Scientist: The target is a carbohydrate-binding module family 20 domain-containing protein from Kitasatospora cineracea: MSSAPRRGDTAAAGTISPIDERWNVSDGAPAAAAFHATATTAYGQNPYLAGNLAELGGWDPAKAVPLTTGSGSYPVWSAGLQLPAGTPIAYEYLLKNPDGTVIWESGDNRTATTPPTGTFTADDTWR

The starting minibinder is: QITYKKYFDEYGNLMVYFYDEDGEEIAVWIPKADKLSEKEIEEKIETAKELVENPFREAKEARQ

Structure prediction before any mutation:
């Protein structure tokens, strides 16, 4: 088993394929994605969502998607966004501290595949 | 008790991997660390160490 650092530890050198093909995918019908993360936070910490897709910031903590909690919802933090349909994703949650440092959740990257139609929902607990 | 290893990335940020005595790992990312003095880096690592103490404690309790 690999013991390599988690993705997001180094800038990925991966290249998006330059394949310019218009396949018969569900164009114009991206999957709605709802992410819910249960996390208790210390004063001044804010949770974010990072992942492999550009919509998830490409593992760059500075481009991570902010999570918010609503009235009466804490400690559940949420983000809604549009992701490509039928697409494998890898993601992790992080906490940003007031001084700009970032704490990544423990463990391997979380993985899922967005549906070809409908809504993707993740209900996660900070590890 | 808490140990760590650190690595600069190609953009000058620092990744610090903290380990507890059971081998649990928590990663902390420090932006623009190449623009910091060694003393400033040490201070940020010490602050990060304090921040990960509670998560390590919670992880240990979850294993018991």
């Amino acid at each position: 088993m690999s013991s390599a650092p988690r993705r997001g530890d180094t800038a990925a050198a991966g290249t998006i394929s330059p394949i310019d093909e218009r396949w018969n995918v569900s164009d114009g019908a991206p999957a709605a994605a709802a992410f819910h993360a249960t996390a208790t936070t210390a004063y001044g910490q804010n949770p974010y969502l990072a992942g492999n897709l550009a919509e998830l910031g490409g593992w760059d903590p500075a481009k991570a998607v902010p999570l918010t909690t609503g009235s009466g919802s804490y400690p559940v933090w949420s983000a809604g966004l549009q992701l490509p349909a039928g697409t494998p994703i890898a993601y992790e949650y992080l906490l940003k501290n007031p001084d700009g440092t970032v704490i990544w959740e423990s463990g391997d990257n979380r993985t899922a595949t967005t549906p070809p139609t409908g809504t993707f929902t993740a209900d996660d607990t900070w590890r | 008790q808490i140990t760590y290893k650190k690595y600069f990335d190609e953009y000058g940020n620092l990744m610090v991997y903290f380990y507890d005595e059971d081998g649990e790992e928590i990663a902390v990312w420090i932006p623009k660390a190449d623009k910091l003095s060694e003393k400033e880096i040490e201070e940020k690592i010490e602050t990060a160490k304090e921040l990960v103490e509670n998560p390590f404690r919670e992880a240990k309790e979850a294993r018991q």

Colleague: Nothing here has been assayed; the structures and all effects on binding are a model's predictions.

Scientist: What does A27W/W29D in the binder do to its affinity?

Colleague: It lowers predicted affinity sharply. In the parent, these strand 3 residues form backbone hydrogen bonds with target W104 and V102, and W29 rests against target P61 and V102. The variant has no reliable placement. Crowding at 27 or losing the ring at 29 could be responsible.

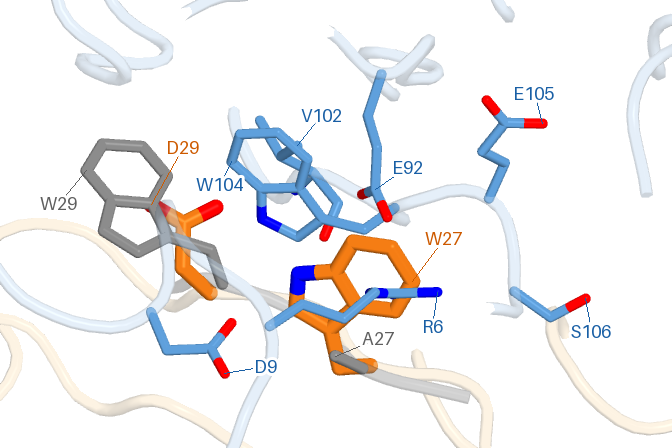
A27W/W29D overlaid on the parent's pose near target V102 and W104, with old side chains gray, new ones orange and target residues blue. Throughout, dashed lines are the polar contacts of just the one model drawn; the text follows the consensus of the predictions, so the two can differ.

Scientist: Is Y17I/P31A a stronger or weaker binder than the parent?

Colleague: Much weaker, as modelled, with an uncertain pose. Binder Y17, on strand 2, has no steady target contact, while loop residue P31 meets target G100. Alanine may loosen a loop that proline stiffens.

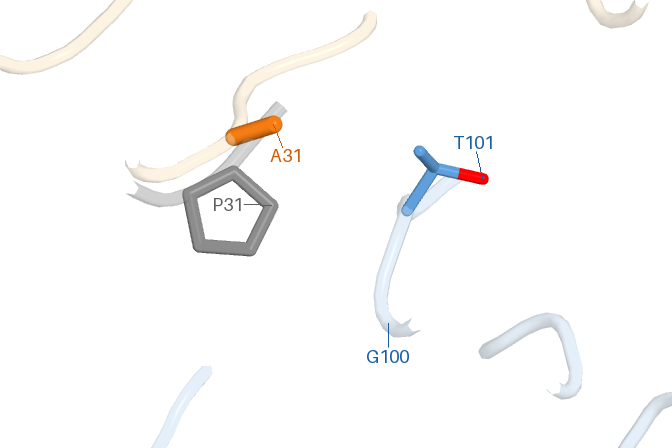
P31A overlaid on the parent's pose, beside target G100 and T101.

Scientist: Could you check whether A27E/P31H gives the target a stronger partner?

Colleague: No, a weaker one is predicted. The edits replace binder residues touching target W104 and G100, but the new pose is too doubtful to show which matters.

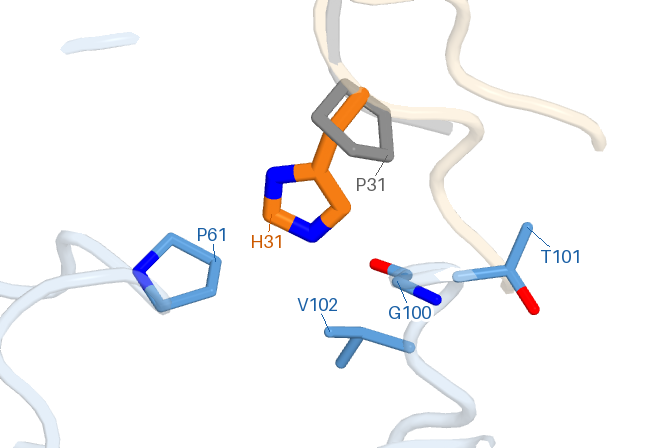
P31H overlaid on the parent's pose, near target P61, G100, T101 and V102.

Scientist: Is binding enhanced by E25N/I30L?

Colleague: No, predicted binding is greatly diminished. On the parent's strand 3, E25 grazes target S106 and I30 lies against target T101. The variant's position is unresolved, though leucine may suit a strand less than β-branched isoleucine.

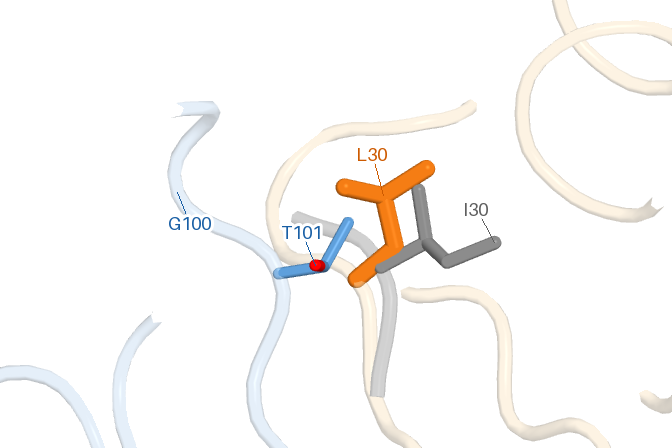
I30L overlaid on the parent's pose, beside target G100 and T101.

Scientist: Would ordering E10I/E24Y give me a better binder?

Colleague: Yes, a far better one by prediction, and it becomes the parent. On strand 3, Y24 hydrogen-bonds to and sits against target S106, where glutamate had no steady contact. Binder loop position 10 stays unengaged. That points to tyrosine's ring and hydroxyl, although the edits aren't separated.

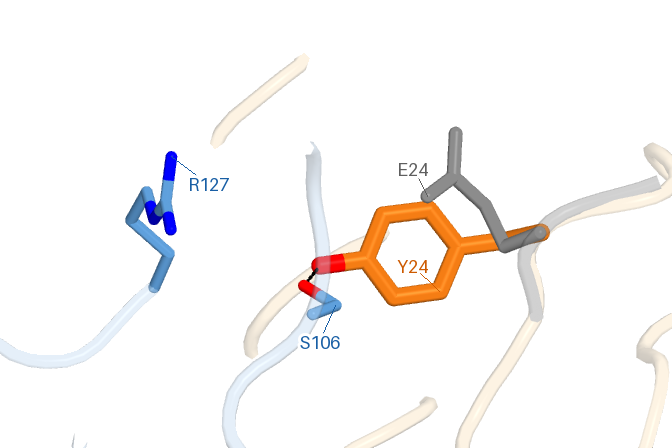
E24Y with target S106 and R127.

Scientist: Suppose M15I/Y24E were present. Would the binder be poorer?

Colleague: Yes, it is expected to be far poorer, with no dependable pose. It gives up both Y24, which engages target S106, and strand 2's flexible M15, which lies against target W104.

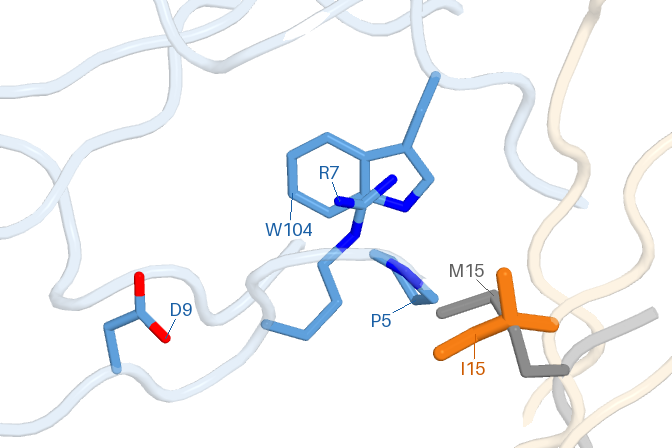
M15I with target P5, R7, D9 and W104.

Scientist: What does A27E/L51I do to affinity?

Colleague: Computed affinity falls steeply. Binder E27 keeps alanine's contacts with target W104 and adds a salt bridge to target R7. On the helix, I51 touches target N97 as leucine did. Elsewhere contacts shift: binder Y17 loses a hydrogen bond to target D9, and W29 trades packing with target V102 for W104. These changes don't clearly explain the drop.

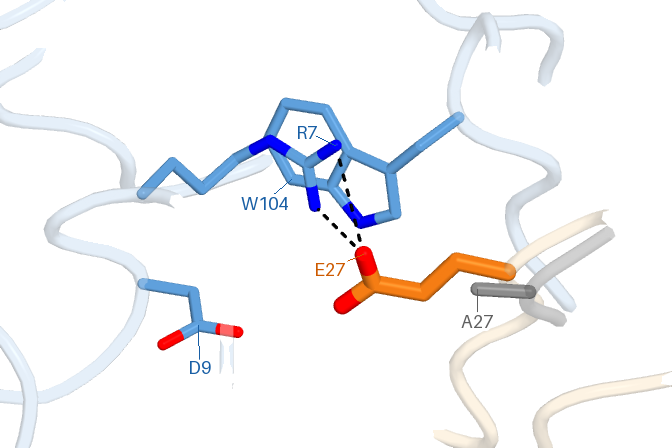
A27E with target R7, D9 and W104.

Scientist: Is I10E/P55M stronger or weaker than the parent?

Colleague: Stronger in the prediction, so it is the new parent. Where proline made no steady contact, the helix's M55 reaches target I103 and W126, while binder K44 gains a hydrogen bond to target D99's backbone. Methionine plausibly suits that hydrophobic patch, and removing proline may steady the helix. Position 10, glutamate again, remains unengaged.

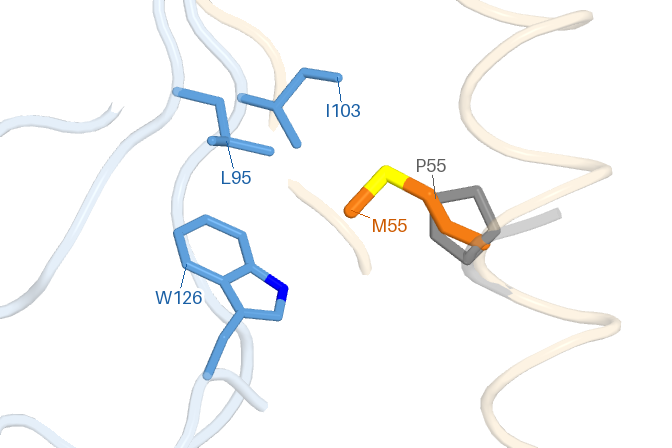
P55M with target L95, I103 and W126.

Scientist: Does E25I/R63M give the target a stronger partner?

Colleague: No, a weaker one, as computed. Binder position 25 still only brushes target S106, and helix position 63 has no steady contact either way. Binder K44 loses its salt bridge to target D99, but the link to these edits is unclear.

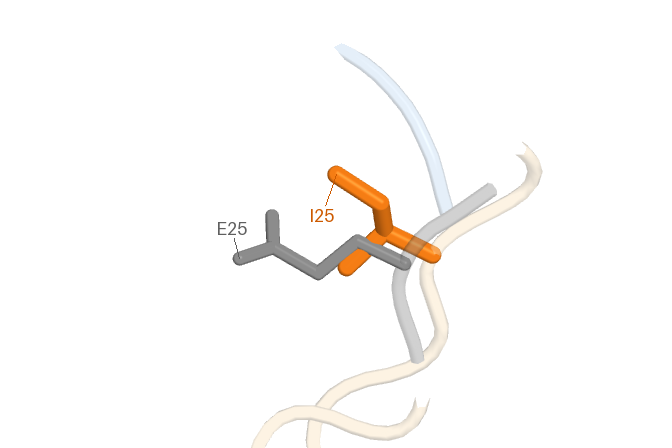
E25I, with no target residue near enough to be drawn.

Scientist: Does M15L/W29F enhance binding?

Colleague: No, modelled binding is greatly diminished. Binder F29 preserves tryptophan's contacts with target P61 and V102, but L15 leaves target W104 and merely skims target R7. K44's salt bridge to target D99 also goes. Methionine's reach may matter, though neither edit is tested alone.

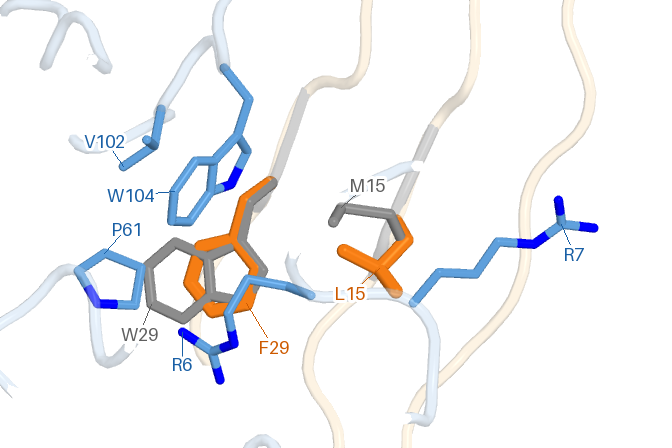
M15L/W29F near target R6, R7, P61, V102 and W104, with the old binder overlaid on the new pose.

Scientist: Would ordering A27E/L51I on the present parent give me a better binder?

Colleague: Yes, a better one is predicted, and it becomes the parent. Binder E27 now forms salt bridges with both target R6 and R7 while holding W104. I51 only lightly meets target Q45, N97 and I103, where leucine lay against I103. Binder E25 gains a backbone hydrogen bond to target S106, while I30 and P31 lose their packing. The same pair fared badly before I10E/P55M, so perhaps M55 supports a pose that lets glutamate reach both arginines.

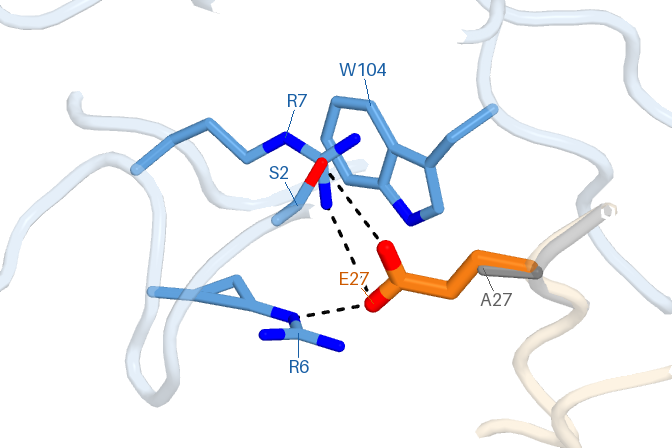
A27E near target R6, R7 and W104, with the old binder overlaid on the new pose.

Scientist: Suppose E10M/E27V were present. Would the binder be poorer?

Colleague: Yes, poorer by prediction. Binder V27 keeps the contacts with target W104 but cannot form salt bridges with R6 and R7, and position 10 stays unengaged. Binder I30 and P31 regain their packing, apparently without compensating for the lost charge.

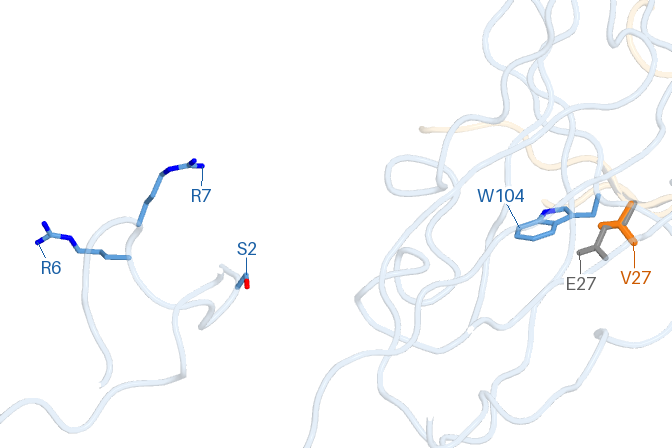
E27V with target R6, R7 and W104.

Scientist: What does E27D/M55L do to affinity?

Colleague: It lowers expected affinity substantially. Binder D27 retains the salt bridge to target R6 but loses the one to R7, and L55 touches target I103 but no longer W126. Each replacement is shorter, so reach probably matters at one or both positions.

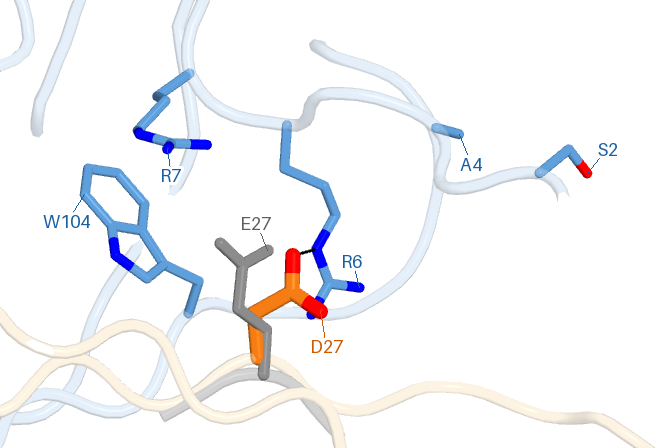
E27D with target R6, R7 and W104.

Scientist: Is Y11Q/E27F stronger or weaker than the parent?

Colleague: Far weaker, as computed. Binder loop position 11 has no steady contact before or after. F27 keeps the contacts with target W104 but forfeits the salt bridges to R6 and R7, suggesting that a ring cannot substitute for the charge.

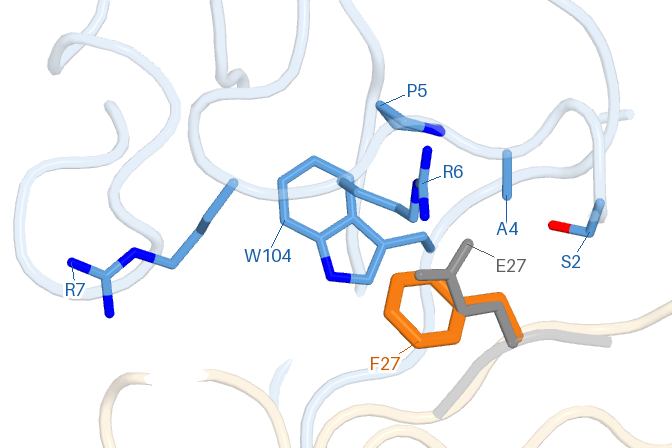
E27F with target R6, R7 and W104.

Scientist: Could you check whether Y17D/K44Q makes a stronger partner?

Colleague: No, a much weaker one is predicted, and its placement is unreliable. In the parent, Y17 leans on target R6, while the helix's K44 hydrogen-bonds to target D99's backbone and lies against T101. Losing either the ring or the positive charge could hurt.

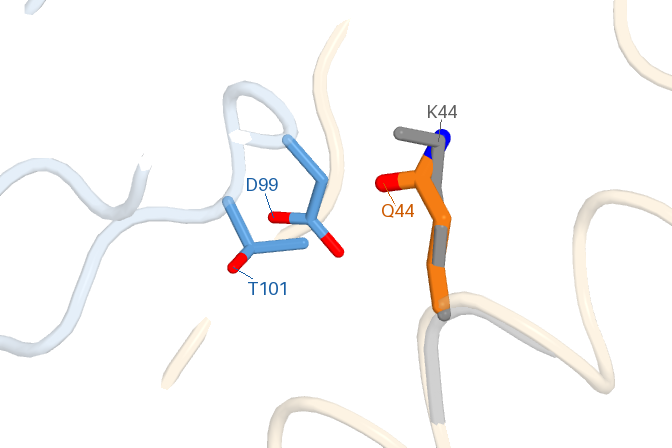
K44Q overlaid on the parent's pose, beside target D99 and T101.

Scientist: Is binding enhanced by E25Q/K44A?

Colleague: No, predicted binding drops heavily, and the pose is uncertain. Glutamine could in principle keep binder E25's backbone hydrogen bond to target S106, whereas alanine lacks K44's reach toward target D99 and T101. That makes K44A the likelier cause, without isolating it.

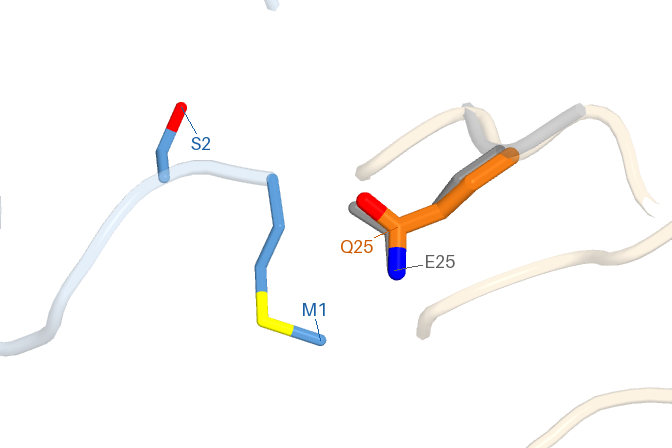
E25Q overlaid on the parent's pose, near target M1 and S2.

Scientist: Which design is best overall?

Colleague: The one carrying E24Y/A27E/L51I/P55M, predicted to bind far better than the start, with a confidently modelled interface: QITYKKYFDEYGNLMVYFYDEDGYEIEVWIPKADKLSEKEIEEKIETAKEIVENMFREAKEARQ

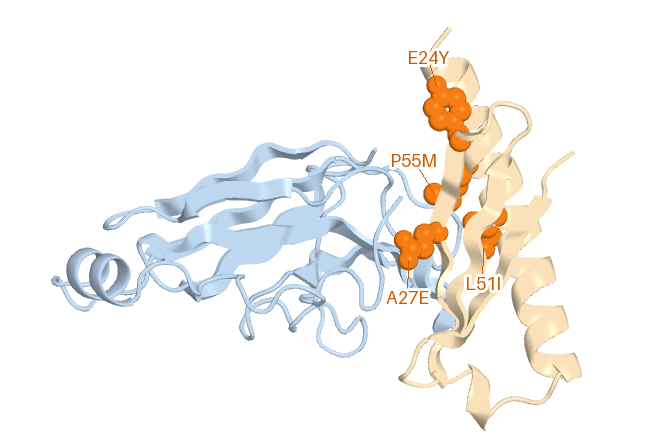
The final complex, with the target pale blue, the binder pale orange and side chains that differ from the start as orange spheres.

Scientist: What does this target want from a binder?

Colleague: The predictions favor a strand paired through its backbone with target V102 and W104, extending to S106. Along it, they favor tryptophan at binder 29, against target P61 and W104, and glutamate at 27, long enough to reach target R6 and R7. That glutamate appears beneficial only in the background with methionine at 55, which covers target I103 and W126. Lysine at binder 44 suits target D99 and T101, and tyrosine at 17 suits target R6.

Binder Y24 and M15 also seem worth keeping, although neither is among the final design's main contacts. The predictions argue against shortening or neutralizing 27, shortening 55, or removing the charge at 44. Because every trial pairs edits, these single-position preferences remain inferences.